Nanobody replacements on the strand face of a DUF6883 domain

The binder covered a strand-rich face of the target, a DUF6883 domain-containing protein from Cyanophyceae. The middle of this face was greasy, built from aromatic and aliphatic side chains. Acidic and polar residues lay around it, and a short helix and a loop carrying a lysine ran along one edge. The binder was a nanobody, a single antibody domain that reaches its target mainly through three loops, CDR1, CDR2 and CDR3. All structures and outcomes described here were computed, not measured, so whether any of these designs really binds is unknown.

Target sequence: MTAIRQLATTNKAVEDNTNEYGTFYTIAGNLQGVNGQNLAVITVWLESKHDGSFRFITLKPKKD

Starting nanobody: QVQLVESGGGSVQPGESLRLSCQASGRIDNFLAMAWYRQAPGKQRELVARISLAGTIKYGDSAWGRFTISRDNTRNTVYLQMTSLNVEDTAVYYCNGLRAGIGGRIGLVDYWGRGTQVTVSS

Predicted complex (target, then binder):
């Protein structure tokens, strides 16, 4: 999706922590929310220790 | 839009070395992982090496013990050092970057370079 690619080019990934399941990363971004307004979020991703794959875990609102 | 541009390919003799470079048009610390893949004629594209943002490295079976991936965030460049090349390493080598897409939906997005030819012949 074009919108996803445009936002991805500006979103820095930050290594958060590592545990027995792998390494977690946080990435700030904007989602198009209810009523078409953008919602600033923090997304959490896991790099699996098992096979090195990445998966989305969760998101939360980005606080001011 | 980020673009990935490979360089360093060429023709060499068996036993020789090459270093491939992948220059990104933007910061590579925005990628969750950077990788090299290759595709020989009539074969499927295969992983050669991958390095995650945290520095975790995975090598494909064909690269075992002979190739080294590295990254330089200040130059926005990923390298593949290839040694002990043989004819079976002849392929187009592609740079890959994996990013999180967050815009209208959340997902993983692959970025691909155009490839650089490596030819090993006696």
């Amino acid at each position: 999706m074009t919108a996803i690619r445009q936002l991805a080019t500006t979103n820095k990934a930050v290594e958060d922590n590592t545990n027995e399941y792998g390494t977690f990363y946080t990435i700030a971004g904007n989602l198009q929310g209810v009523n078409g307004q953008n919602l600033a979020v923090i997304t959490v991703w896991l790099e699996s220790k098992h096979d090195g794959s990445f998966r989305f875990i969760t998101l939360k609102p980005k606080k001011d | 839009q980020v673009q990935l541009v490979e360089s360093g390919g060429g023709s060499v003799q068996p036993g020789e070395s090459l270093r491939l470079s992948c220059q990104a048009s933007g910061r590579i610390d925005n990628f969750l992982a950077m990788a090299w893949y290759r595709q020989a004629p009539g074969k499927q594209r295969e992983l050669v090496a991958r390095i995650s943002l945290a520095g975790t490295i995975k090598y494909g079976d064909s690269a075992w013990g002979r190739f080294t991936i590295s990254r330089d965030n200040t130059r926005n460049t990923v390298y593949l050092q290839m040694t002990s090349l043989n004819v079976e390493d002849t392929a187009v080598y592609y740079c890959n970057g994996l990013r999180a897409g967050i815009g209208g939906r959340i997902g993983l997005v692959d970025y691909w370079g155009r490839g650089t030819q490596v030819t090993v012949s006696s």

Numbering is sequential along each chain, not an antibody scheme. In the starting model, binder residues L32, A33, L98, A100, I106 and L108 lay against the greasy centre, mainly target W45 and F54, with I106 also reaching L31, F56 and L59. Binder I102 packed on target G29 and T43. CDR2 worked the polar side: the R50 side chain hydrogen-bonded to the backbone of target D51 and G52, S52 bonded to target E47, and L53 and A54 packed near target Y25. Each mutant below was built on the baseline, meaning the best design at that point.

The first mutant carried T56H in CDR2. T56 had only grazed target E47. With T56H in place, the binder was predicted to bind the target better, and the replacement was carried forward. H56 packed on target T23 and E47 and hydrogen-bonded to E47, while binder A54 lost its packing on target E15. The likely reason is that the larger, polar histidine could engage the acidic E47 where threonine was too short.

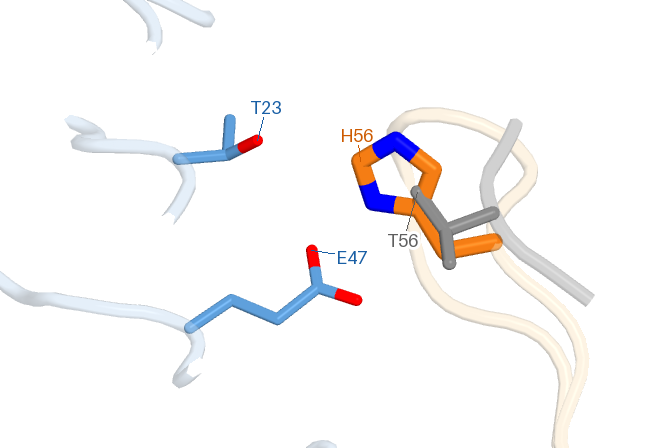
T56H in close-up, with the old side chain in gray, the new one in orange and target residues T23 and E47 in blue. Throughout, dashed lines are the polar contacts of just the one model drawn; the description keeps to bonds found in a majority of the models.

The next mutant carried A33I in CDR1. A33 was a small residue packed on target F54. When A33I was introduced, the calculations showed much looser binding, and the baseline stayed as it was. The model no longer placed the binder reliably, so there were no new contacts to read. Isoleucine is considerably bulkier than alanine, and probably did not fit in the space beside F54.

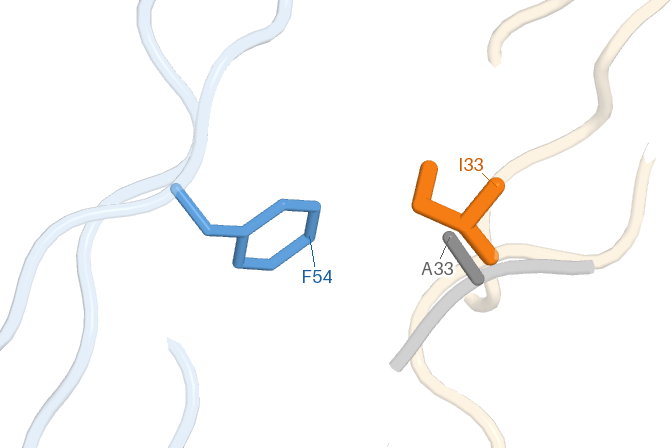
A33I beside target residue F54.

Two replacements then came together: N30T in CDR1 and G101E in CDR3. The N30 side chain had hydrogen-bonded to the backbone of target T10 and packed on that residue, and the G101 backbone had hydrogen-bonded to target Q6. Our calculations indicated that the pair favored complex formation with the target, and both became part of the baseline. T30 packed on target T10 and N11, while E101 only brushed A8. Nearby, binder D29 gained packing on target K12, L32 on W45 and A54 on E15, but several CDR3 contacts disappeared, including two backbone pairings. The contacts do not clearly explain the gain, and neither replacement can be credited alone.

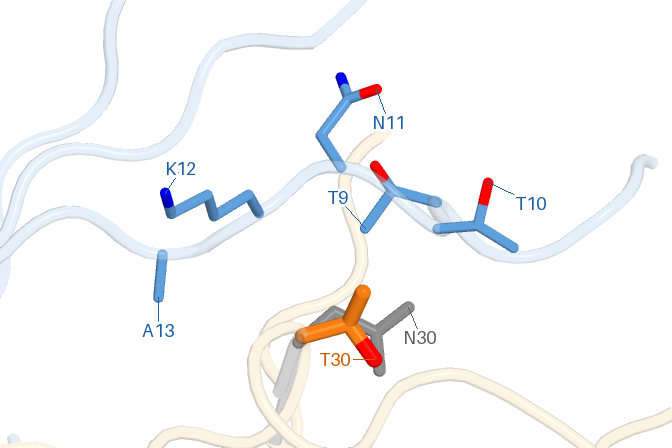
N30T near target residues T10, N11 and K12.

Another double mutant carried R99Y and I102L, both in CDR3. R99 had made only slight contact with target T10, whereas I102 had packed on target I27, G29, L31 and T43. Given R99Y and I102L, the binder was predicted to bind the target far worse, and neither was kept. Y99 did gain packing on target T9 and a side-chain hydrogen bond to its backbone, but L102 kept only T43, and binder G103 lost its backbone pairing with target Q32. Leucine is the same size as isoleucine but differently branched, so a poorer fit at 102 may have contributed; the two effects were not separated.

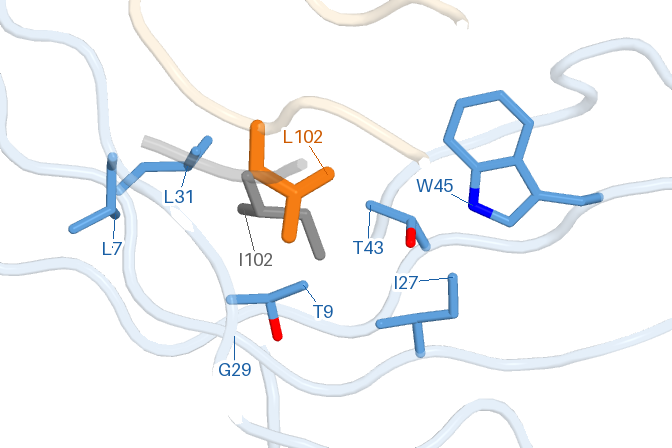
I102L among target residues I27, G29, L31 and T43.

I102V and G103N were tried together next. I102 had the same four target neighbors as before, and the G103 backbone paired with that of target Q32. Introducing both gave looser predicted binding, and the baseline was unchanged. V102 held on to I27, G29 and T43 but lost L31, while N103 made only glancing contacts and the pairing with Q32 was gone. Valine is smaller than isoleucine and asparagine larger than glycine, so either change could have contributed.

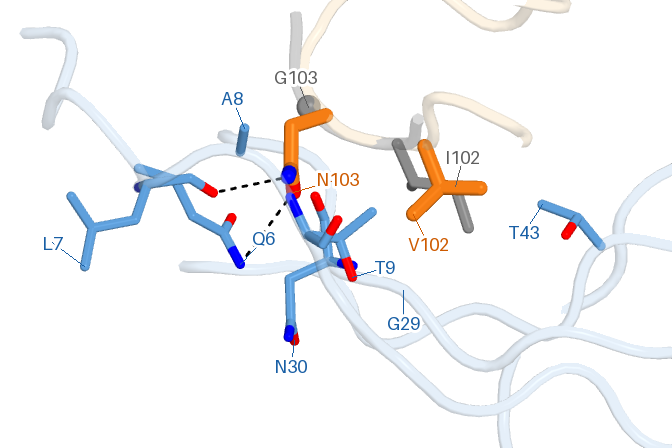
I102V and G103N near target residues G29, N30 and T43.

The following mutant joined L53A in CDR2 to R99G in CDR3. L53 had packed on target A13 and Y25, and R99 had barely met T10. Our calculations indicated that the combination favored complex formation with the target, and both replacements were carried forward. A53 kept Y25 but not A13, and G99 had no steady contact. Elsewhere, binder S52 gained a hydrogen bond to target Y25, E101 packed on L7 and Y111 packed on A8. Binder R27 also no longer sat close to the like-charged K12 of the target. Less bulk at 53 may have let the neighboring residues settle, but this pair alone could not show which replacement mattered.

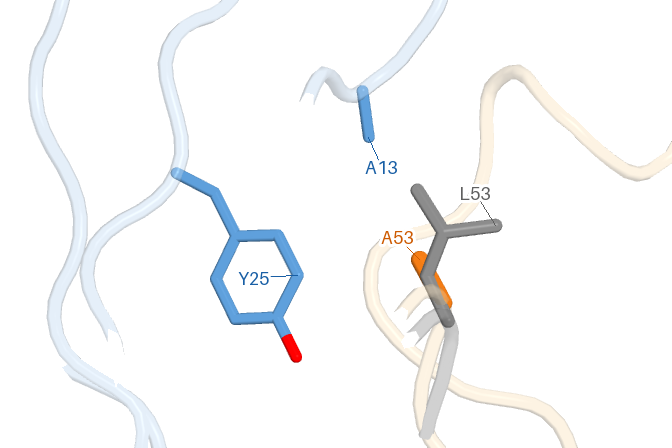
L53A beside target residues A13 and Y25.

G103R was then made on its own. G103 still paired through its backbone with target Q32. With G103R, the binder was predicted to bind the target worse, and the replacement was dropped. R103 merely skimmed target N30, the pairing with Q32 was lost, and so were the packing of E101 on L7 and of Y111 on A8. A long, charged side chain probably disturbed a stretch where glycine let the backbone come close.

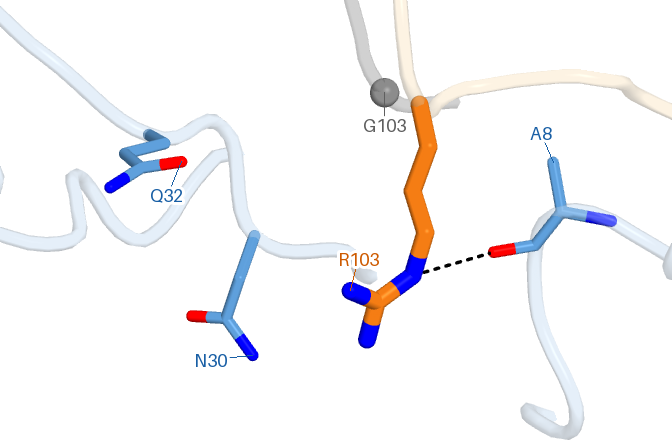
G103R near target residues N30 and Q32.

K58T, in CDR2, was another single replacement. The K58 side chain had hydrogen-bonded to the backbone of target D51. Once K58T was introduced, the calculations showed steady binding, about level with the baseline, which was kept. T58 only grazed target D51 and G52, and E101 lost its packing on L7. The lysine's hydrogen bond, at the rim of the interface, apparently contributed little to the prediction.

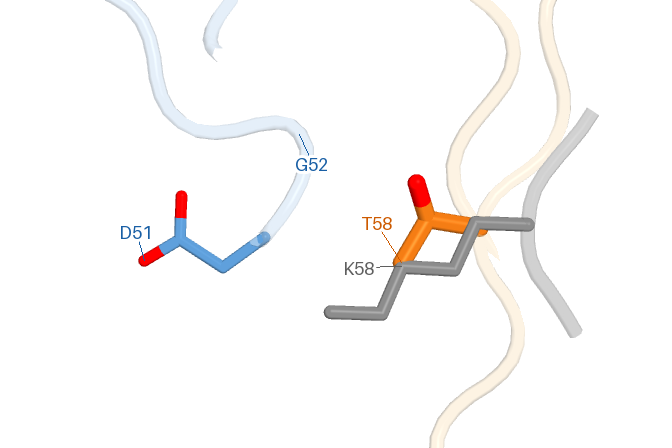
K58T near target residues D51 and G52.

A53L was next combined with K58T. A53 had packed on target Y25, and K58 had bonded to the D51 backbone as before. Our calculations indicated that this pair disfavored complex formation with the target, so the baseline stood. L53 regained its packing on A13 as well as Y25, yet E101 and Y111 lost their contacts with L7 and A8. Since K58T alone had been neutral, the loss points to the leucine, whose extra bulk seemed to cost more than its added contact returned.

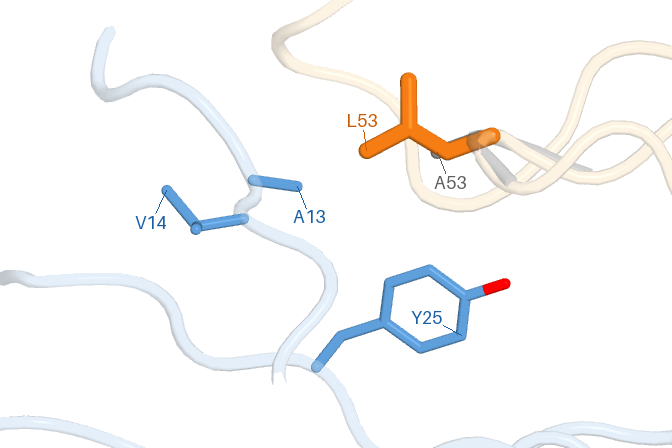
A53L beside target residues A13 and Y25.

G104L, in CDR3, came next. G104 had made only slight contact with target Q32. Given G104L, the binder was predicted to bind the target no differently, and the baseline was retained. L104 packed on Q32, but E101 lost L7. A greasy side chain against a polar glutamine was probably not much of a gain.

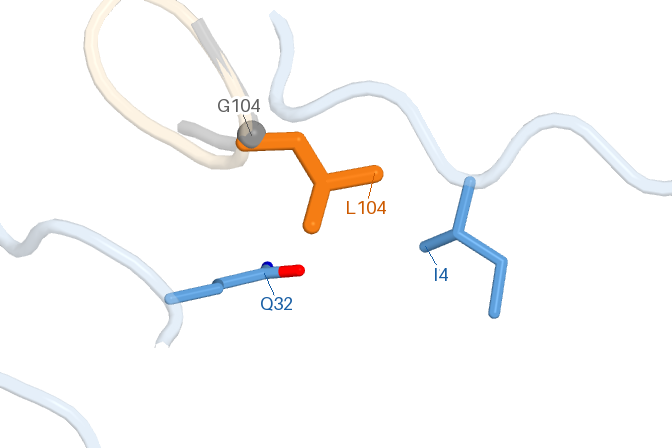
G104L near target residues I4 and Q32.

The Y111H mutant changed the far end of CDR3, where Y111 had packed on target A8. Introducing it left predicted binding steady, and the baseline was not replaced. H111 hardly reached A8. The lost packing was small, which suggests that this edge contact was not critical.

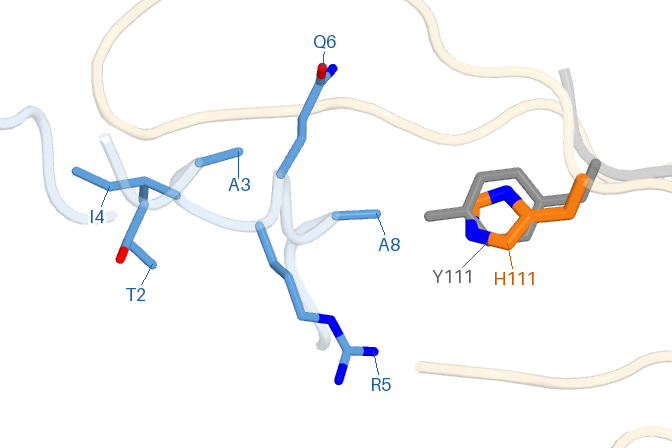
Y111H near target residues I4, Q6 and A8.

G107R and D110L were introduced together in CDR3. G107 lay close to target W45 with little real contact, and D110 had no steady contact at all. Our calculations indicated that the pair strongly disfavored complex formation with the target, and neither was kept. No dependable placement of the binder remained, so no new contacts can be described. A large, charged arginine beside W45 may have been hard to fit, though the share due to D110L is unknown.

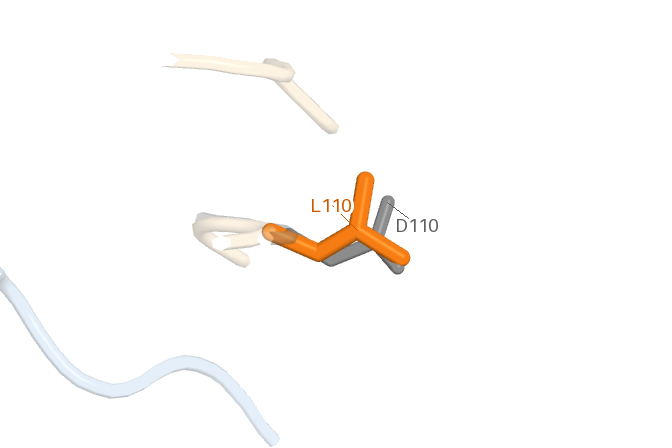
D110L laid onto the earlier design's pose, where no target residue is close enough to be drawn.

The next pair was S52R in CDR2 and E101L in CDR3. S52 had hydrogen-bonded to target Y25 and E47, and E101 had packed on L7. Given both replacements, the binder was predicted to bind the target far worse, and the baseline held. R52 did form a salt bridge with E47 and packed on F54, and L101 packed on Q6 and L7. However, the bond to Y25 was lost, as were the contacts of H56 with E47, of R50 with G52 and of K58 with D51. The bulk of arginine probably upset its CDR2 neighbors, but E101L was not tested apart from it.

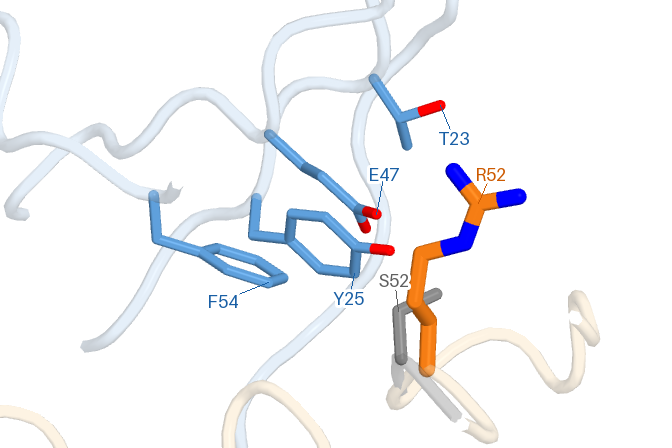
S52R near target residues Y25, E47 and F54.

S52E was then paired with L108P. S52 had the same two hydrogen bonds, and the L108 side chain, in CDR3, packed on target W45 and F54. Introducing the pair produced much looser predicted binding, and the baseline was unchanged. The binder's position could no longer be modelled with confidence. Glutamate would bring negative charge toward the acidic E47, and proline is both smaller than leucine and more rigid; either could have done harm.

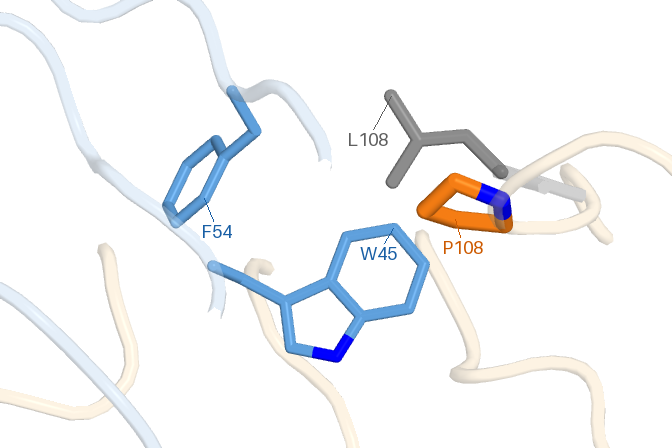
L108P laid onto the earlier design's pose, near target residues W45 and F54.

G107P and L108F followed, side by side in CDR3. G107 had barely met target W45, while L108 packed on W45 and F54. Our calculations indicated that together they strongly disfavored complex formation with the target, and both were discarded. P107 packed on W45 and F56, and F108 on W45, F54 and R55, but the whole binder shifted and I102 lost I27 and G29. Extra bulk and a stiff proline probably forced the loop to move, so local gains came at the expense of the rest.

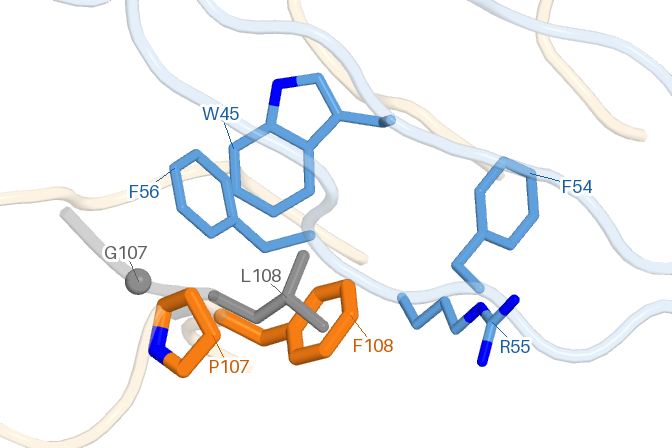
G107P and L108F near target residues W45, F54 and F56.

One more mutant carried L32F in CDR1. L32 had packed on target Y25, I27, W45 and F54. With L32F, the binder was predicted to bind the target worse, and the baseline stayed in place. F32 gained A13 but lost I27, and CDR2 loosened: S52 and A53 both lost Y25, and K58 lost D51. The larger aromatic ring probably crowded its neighbors.

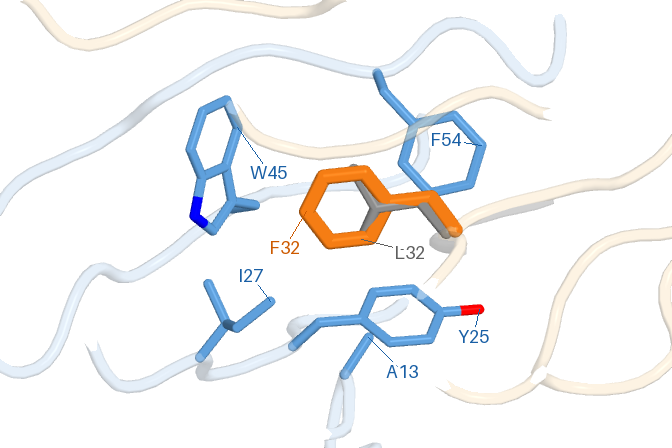
L32F among target residues A13, Y25, I27, W45 and F54.

The best design overall therefore carried T56H, N30T, G101E, L53A and R99G, and was predicted to bind far better than the starting nanobody.

Final nanobody: QVQLVESGGGSVQPGESLRLSCQASGRIDTFLAMAWYRQAPGKQRELVARISAAGHIKYGDSAWGRFTISRDNTRNTVYLQMTSLNVEDTAVYYCNGLGAEIGGRIGLVDYWGRGTQVTVSS

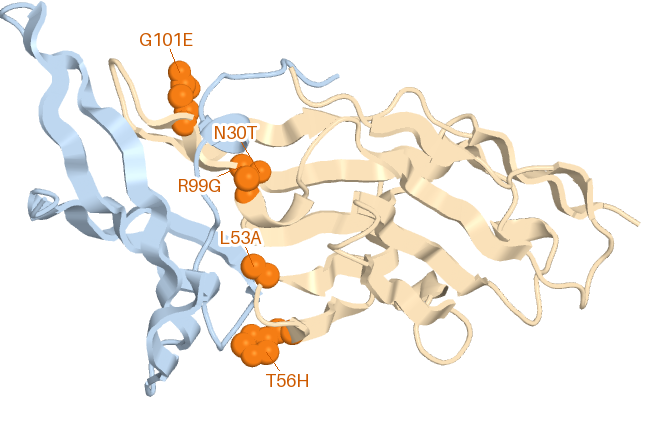
The whole final complex, with the target in pale blue, the binder in pale orange and the side chains that differ from the start as orange spheres.

For this target, the predictions favor a close-fitting greasy core in the binder. L32, L98, I106 and L108 lay on target W45, F54 and their neighbors, and I102 on I27, G29 and T43. Leucine was preferred to phenylalanine at 32. Changes at 102 and 108 appeared only in losing pairs, so keeping isoleucine and leucine there is the cautious choice. L98 and I106 were never varied. Small residues suited the tight spots: alanine at 33 and 53, and glycine at 103, where the backbone paired with target Q32. Glycine at 107 also looks worth keeping, though it was never changed alone.

On the polar side, the predictions favor histidine at 56 to engage target E47. Serine at 52 was best left alone, since both larger, charged substitutes came in pairs that fared far worse. The benefit of T30 with E101 belongs to the pair, and the separate effect of G99 is unresolved. Positions 58, 104 and 111 tolerated the single changes tried. The main thing to avoid is bulk that adds a contact at one point while disturbing the loops around it.